# Shaping a minibinder against a bacterial FeoA-like protein

This site on a bacterial ferrous iron transporter FeoA-like domain-containing protein poses a mixed chemical problem. An exposed strand needs backbone hydrogen-bond partners, while the surfaces on either side combine hydrophobic side chains with polar and charged ones.

Target sequence: MRPLSMVRPGERVEIAEIRAGRGLSARLADMGFYPGVAIEVVSNFGRGPLIIAKSGIRLGLGFGIAHQIWVRTIQDKAGL

Starting minibinder, 94 residues: SLNPNIKYVVLEPPGDPMAILTKIILYVLDMATPKQERLFDRVVEEIMDKFEREGIPYSLENIREAFMEKIKEPGLKRIVEEVVEEVREELENQ

Predicted complex (target, then binder):
């Protein structure tokens, strides 16, 4: 499990934990970003902006917010 | 133009100095070809390096000037000009 800010472009990951305050967590959940949701990192500019996507929405995140979202890698092969 | 079936959201803390750049990146990447995206990504990295090194604030005009100086590919330049104008209109309507 690692912060979203460390995920490379093109990787598909699943949100594991959102380590943010109530307001930010609620906004993310309202947009469909909560634990268990699969997302793709489209671009990552290091200490700068991070662009993520899922069906129907693209979200640009500041580095501080990206660091508060923790993810795990999605494995395409179940049980292997 | 942006895809009407996709919602585009910038999520930044209040006063985040990079919020304008983030929005520009979000819009440009949806309009660019894969070749243009690779060029754009490099230009963004160069701009960020310059701004951080020189203490340049991430205002719309500073970002626009930097993109226009560094982008040589005419198609990408037109895309970025269009996106910058869209962002300017959004900021003026706040």
């Amino acid at each position: 499990m690692r912060p979203l800010s460390m995920v490379r472009p093109g990787e598909r990951v699943e949100i594991a934990e959102i380590r943010a305050g109530r307001g930010l967590s609620a906004r993310l959940a309202d947009m469909g970003f909560y634990p268990g949701v699969a997302i793709e990192v489209v671009s990552n500019f290091g200490r700068g902006p991070l662009i993520i996507a899922k069906s129907g929405i693209r979200l640009g995140l500041g580095f501080g917010i990206a660091h508060q979202i923790w993810v795990r890698t999605i494995q395409d092969k179940a049980g292997l | 133009s942006l895809n009407p079936n996709i919602k585009y959201v910038v999520l930044e803390p209040p006063g985040d100095p990079m919020a304008i750049l983030t929005k520009i990146i979000l819009y440009v990447l949806d309009m660019a070809t894969p070749k243009q995206e690779r060029l754009f990504d490099r230009v963004v990295e160069e701009i960020m390096d310059k701004f951080e090194r020189e203490g340049i604030p991430y205002s719309l005009e500073n970002i626009r000037e930097a993109f226009m100086e560094k982008i040589k590919e005419p198609g990408l330049k037109r895309i970025v000009e269009e996106v910058v104008e869209e962002v300017r209109e959004e900021l003026e309507n706040q």

The binder's first strand pairs with the target backbone from G56 to G62, and its first two helices cover target F45, P49 and I51. All structures and binding changes here are computed by a model, not measured. Each round edits the incumbent, the best design so far.

## Round 1: V44M

V44M, in the binder's second helix, leaves predicted binding about the same. Methionine rests against target F45 just as valine does, so its extra length finds no new partner. The starting design remains the incumbent.

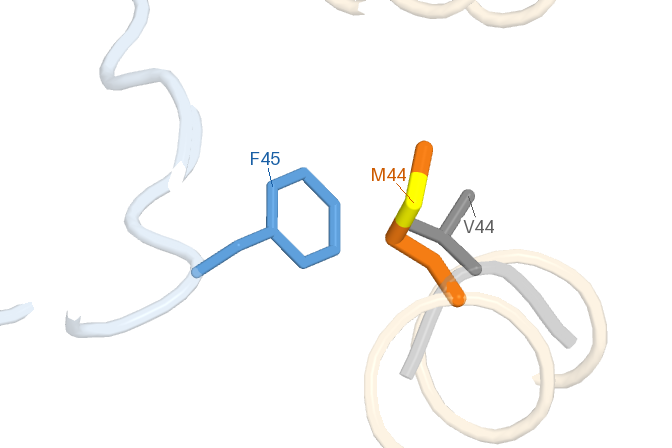
V44M beside target F45, with the old side chain gray, the new one orange and target residues blue. Each close-up shows one of several predicted models, with close polar atoms joined by dashes; only those that persist from model to model count as bonds in the text.

## Round 2: L26G

L26G, in the first helix, comes out far behind in the prediction and is dropped. Leucine lies against target I51 and R58, whereas the glycine variant cannot be placed reliably. Losing the side chain probably removes useful packing, and glycine may also loosen the helix.

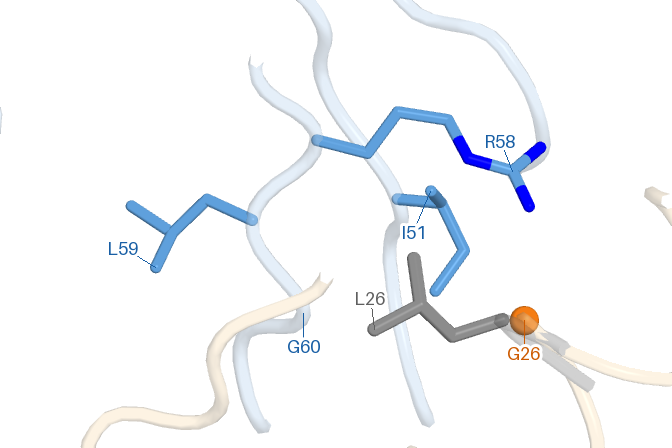
L26G with target I51, R58, L59 and G60.

## Round 3: E45D

E45D, in the second helix, makes no clear difference to predicted binding. Both acidic side chains only graze target F45, so shortening this one has little to disturb. The incumbent stays.

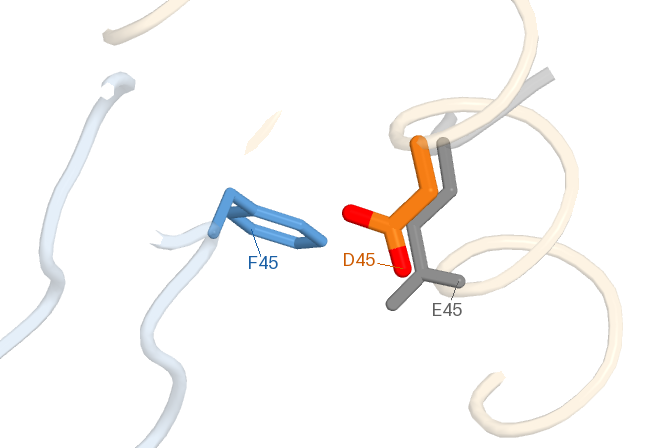
E45D next to target F45.

## Round 4: T22L

With T22L in the first helix, the prediction is essentially level. Leucine keeps threonine's contacts with target P49 and G60 and also reaches L61. Elsewhere, binder D49 gains a salt bridge to target R47, while binder P13 and M18 lose contacts. These changes may offset each other, and threonine stays.

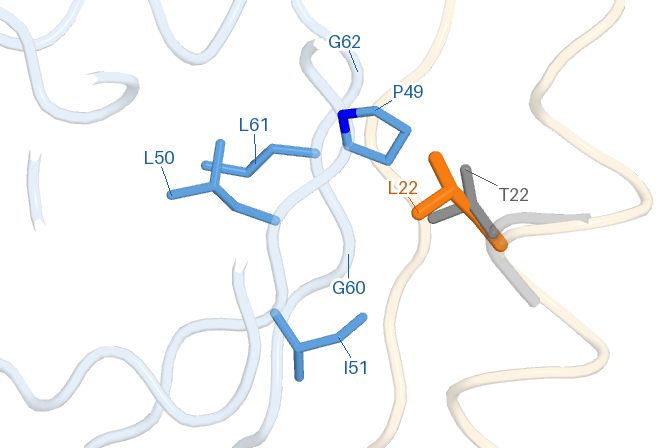
T22L among target P49, I51, G60 and L61.

## Round 5: E45P

E45P is about as likely to bind as the incumbent, by the model, and is not kept. Proline sits more fully against target F45 than glutamate does, while binder M48 loses that ring. Proline often disrupts helices, but no net penalty appears here.

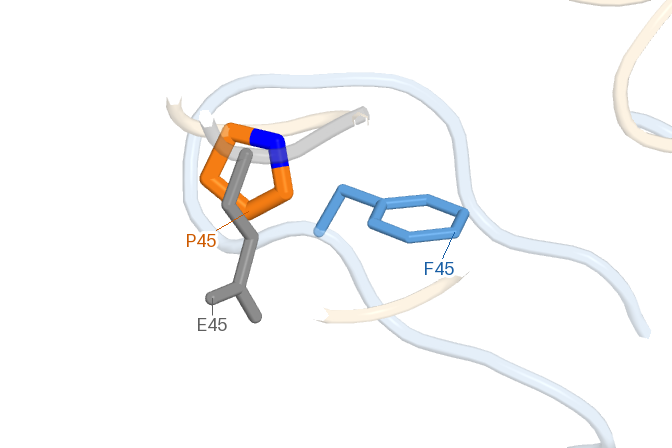
E45P alongside target F45.

## Round 6: M48W

M48W, in the second helix, roughly ties in the prediction. Methionine touches target F45 and P49; tryptophan keeps P49 but exchanges F45 for R47 and G48. The large ring seems to relocate the contact without improving it, and the incumbent stands.

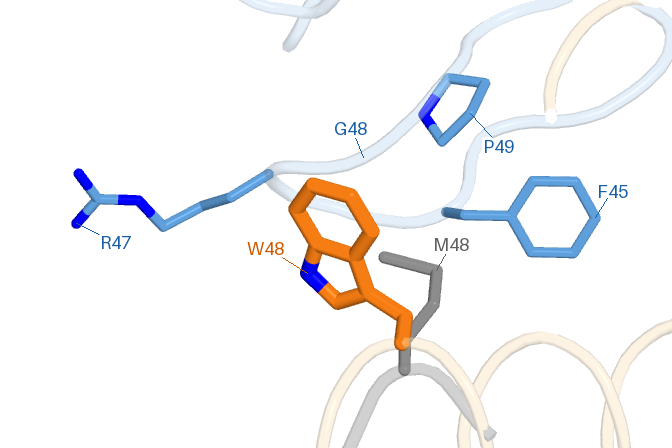
M48W with target F45, R47, G48 and P49.

## Round 7: L26Y

L26Y is predicted to destabilize the complex greatly, so leucine stays. The model finds no dependable arrangement for this variant, leaving no new contacts to inspect. Taken with glycine, the result suggests that the space beside target I51 and R58 suits a medium-sized aliphatic group.

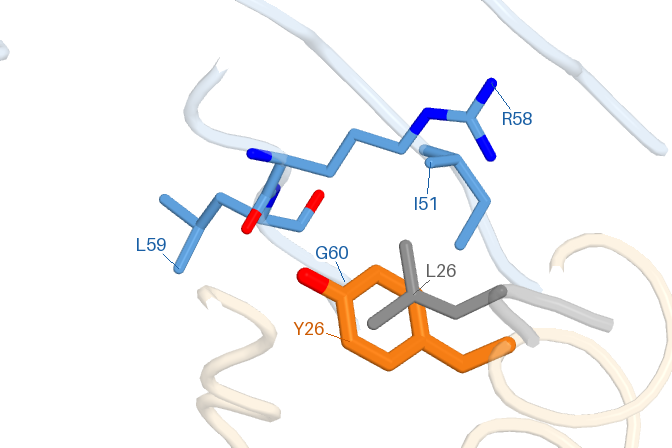
L26Y near target I51, R58, L59 and G60.

## Round 8: M18E

M18E, in the first helix, comes out ahead in the prediction and joins the incumbent. Methionine lies against target G48 and P49, whereas glutamate meets G62. Nearby, binder L11 gains a backbone hydrogen bond to target R27, and binder E12 settles against target L61 and I65, although L11 and binder P13 each give up a contact. Glutamate makes no salt bridge, so the benefit may come from this local rearrangement.

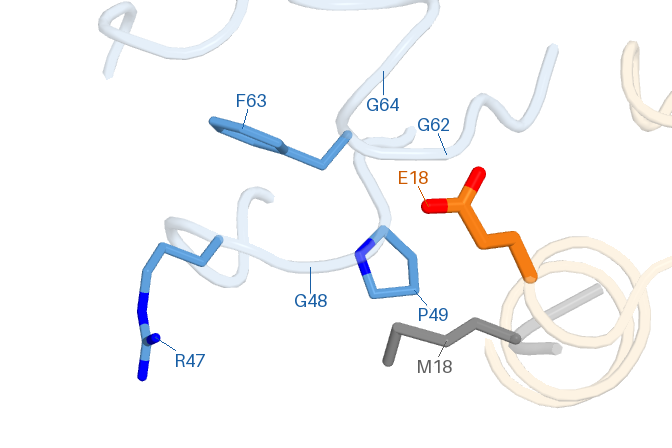
M18E with target G48, P49 and G62.

## Round 9: D41S

Predicted binding holds steady with D41S, in the second helix. Serine touches target F45 as aspartate does, suggesting that this contact does not need a negative charge. The edit is not carried forward.

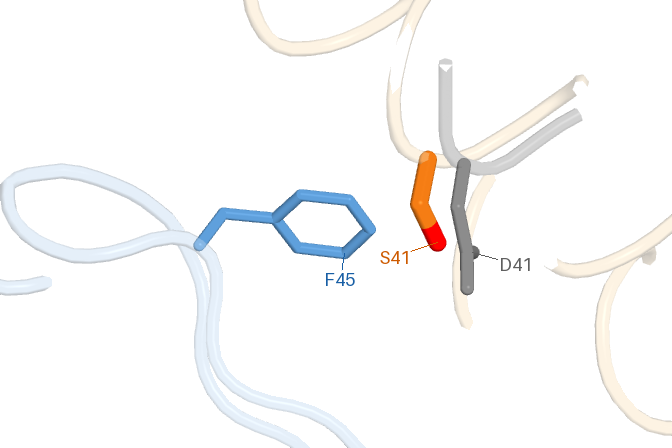
D41S beside target F45.

## Round 10: V9H

V9H, in the binder's first strand, is roughly neutral in the prediction. Histidine loses valine's contact with target L59 but keeps M31 and the backbone hydrogen bonds to R58 and G60. Strand pairing uses main-chain atoms, which may explain the tolerance. Valine stays.

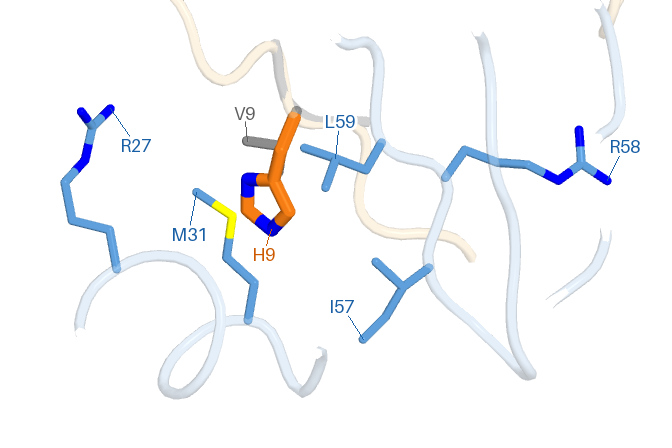
V9H among target M31, R58 and L59.

## Round 11: L11I

Predicted binding is weaker with L11I, further along that strand, and the edit is dropped. Both isomers touch target L24, L28, L61 and I65. Isoleucine trades target L59 for M31, and a backbone hydrogen bond to R27 for one to G62, while binder E12 loses its hold on target L61 and I65. Branching next to the backbone may fit this hydrophobic pocket less comfortably.

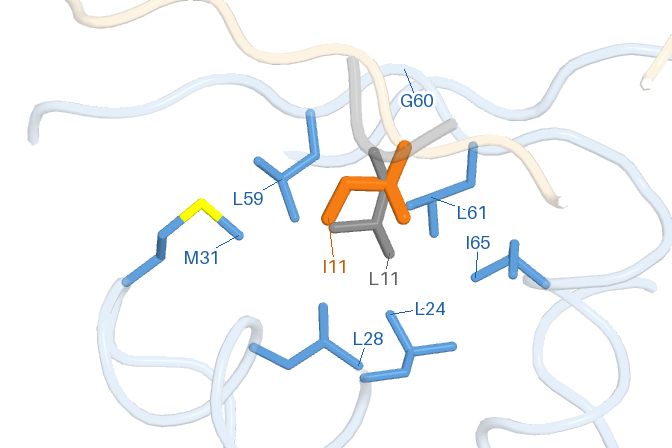
L11I with target L24, L28, M31, L59, L61 and I65.

## Round 12: E12F

E12F, in the loop after the strand, leaves the design about equally likely to bind, by the model. Glutamate touches target L61 and I65 and hydrogen-bonds to the G62 backbone; phenylalanine simply leans on L61 and G62. Nonpolar contact may compensate for the lost bond. The incumbent is unchanged.

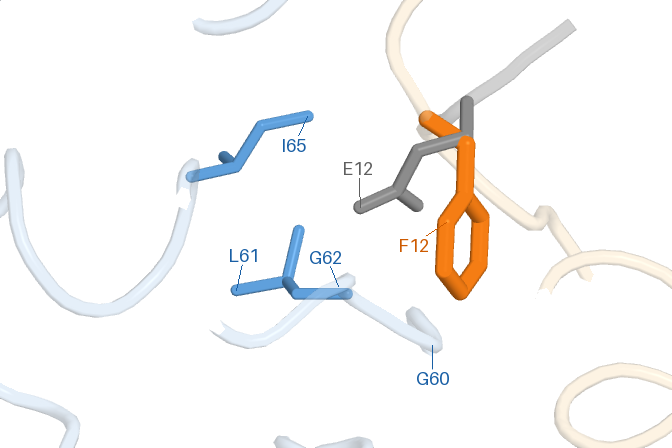
E12F near target L61, G62 and I65.

## Round 13: L11F

L11F comes out about even in the prediction and is not adopted. Phenylalanine gives up most of leucine's pocket and touches only target L61 and G62. The binder shifts, bringing its L2 against target M31 and I57 and pairing its Y8 backbone with target G60. A similar outcome can therefore conceal a different interface.

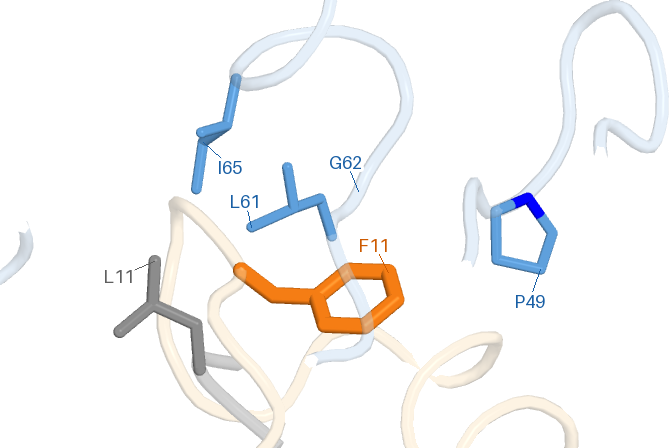
L11F with target P49, L61, G62 and I65, the old binder laid onto the new pose.

## Round 14: L11R

By the model, L11R is far less likely to bind, and leucine is retained. No trustworthy bound structure emerges. Leucine's pocket includes target L24, L28 and I65, so a plausible cause is the cost of burying a long, charged side chain among hydrocarbons.

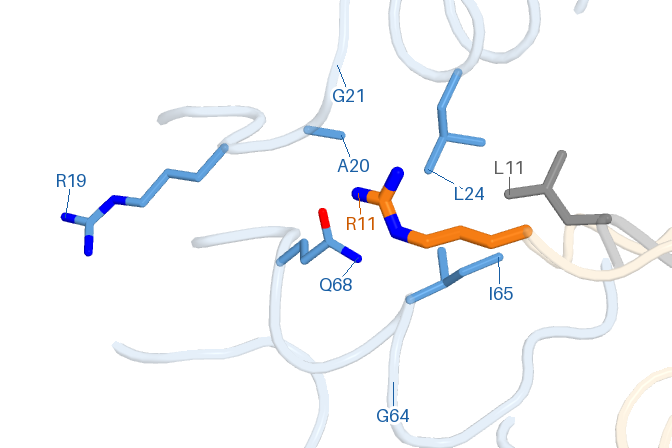
L11R laid onto the earlier design's pose, near target R19, L24, I65 and Q68.

## Round 15: E37K

E37K, in the second helix, makes predicted binding much stronger. Glutamate has no lasting target contact, but lysine lies along target V42 and hydrogen-bonds to its backbone and to S43. Lysine can donate hydrogen bonds where a carboxylate cannot, which probably supplies a new anchor, although contacts around binder L11 also rearrange. The incumbent now carries M18E/E37K.

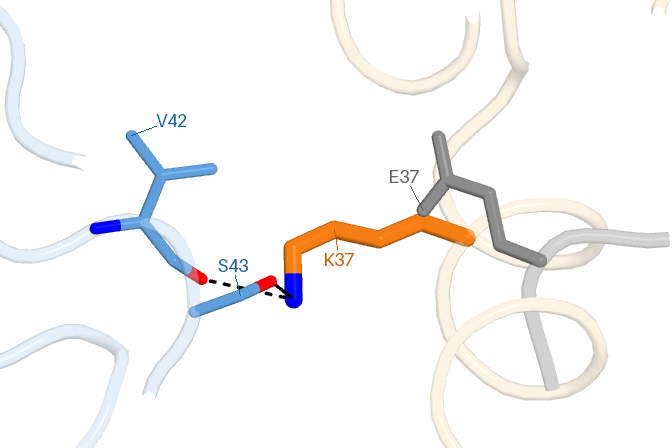
E37K beside target V42 and S43.

## Round 16: E12M

E12M is predicted to stabilize the complex and is kept. In the incumbent, this loop glutamate now only brushes target L61, G62 and I65, whereas methionine settles onto L61 and G62. A flexible nonpolar chain may follow this surface well. Phenylalanine reaches the same residues without a gain in round 12, but there it replaces a better-engaged glutamate, so shape and context could both matter.

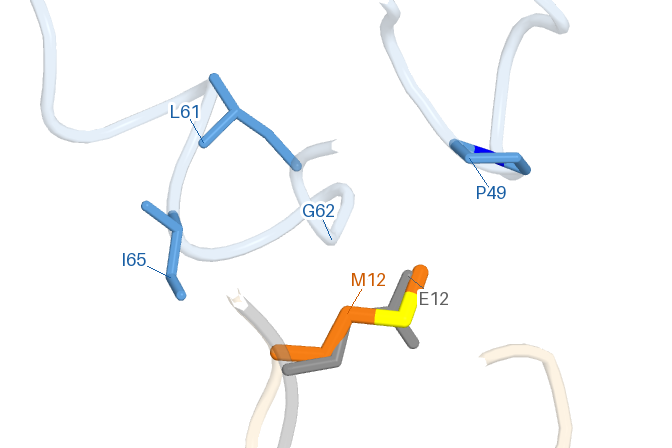
E12M with target P49, L61, G62 and I65.

## Round 17: I6L

I6L, in the loop before the strand, has little effect on predicted binding. Leucine keeps the contact with target R58 and exchanges I57 for G56. Either isomer appears adequate, and isoleucine stays.

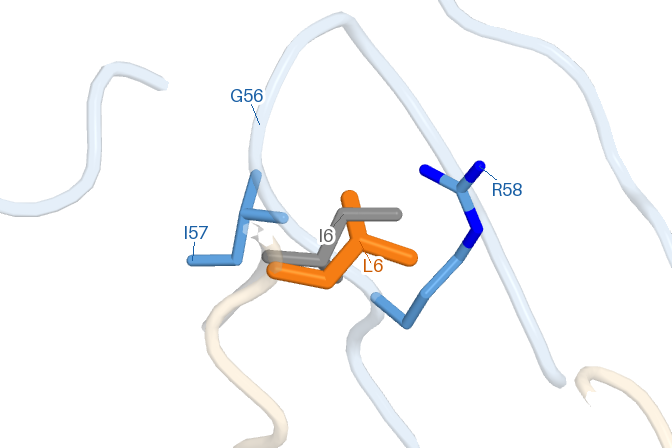
I6L alongside target G56, I57 and R58.

## Round 18: L26F

L26F falls far behind in the prediction and is dropped. Like the incumbent's leucine, phenylalanine meets target I51, R58, L59 and G60, so its own contacts do not explain the loss. Binder L29 loses target I51, however, and binder D41 loses a hydrogen bond to target S43. The ring may displace neighbouring parts of the interface, consistent with the size preference suggested by glycine and tyrosine.

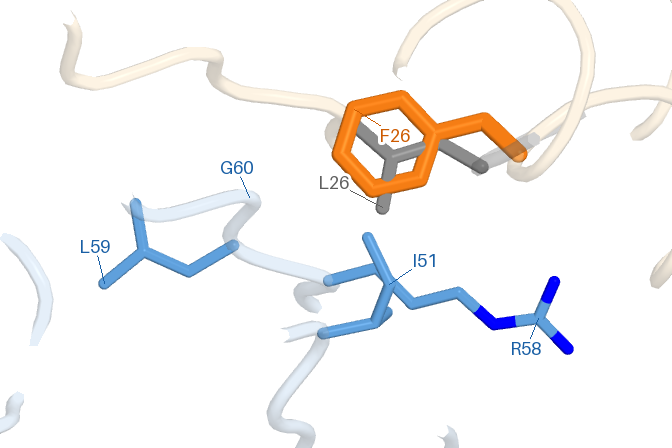
L26F among target I51, R58, L59 and G60.

## What this target wants from a binder

The best design carries E12M/M18E/E37K and comes out far ahead of the start, with a confidently predicted interface.

Final sequence: SLNPNIKYVVLMPPGDPEAILTKIILYVLDMATPKQKRLFDRVVEEIMDKFEREGIPYSLENIREAFMEKIKEPGLKRIVEEVVEEVREELENQ

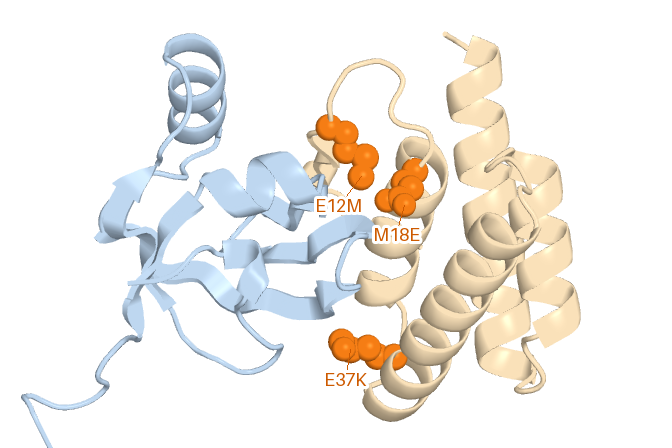
The final complex, with the target pale blue, the binder pale orange and the side chains changed by E12M/M18E/E37K as orange spheres.

The predictions favor a binder strand whose K7, V9 and L11 pair with the target backbone, supported by well-fitted leucines. Binder L11 occupies the pocket formed by target L24, L28, L61 and I65. Binder L26 covers target I51 and R58 through G60, beside the salt bridge from binder D30 to target R58.

Around that core, they favor lysine at binder position 37 for hydrogen bonds to target V42 and S43, flexible nonpolar methionine at 12, and glutamate over methionine at 18. Binder positions 6, 9, 22, 41, 44, 45 and 48 tolerate the substitutions tried without a clear gain.

The predictions argue against glycine or an aromatic ring at binder position 26, and against arginine or, less severely, isoleucine at 11, where phenylalanine breaks even with a shifted pose. At both leucines, shape appears to matter as well as hydrophobicity.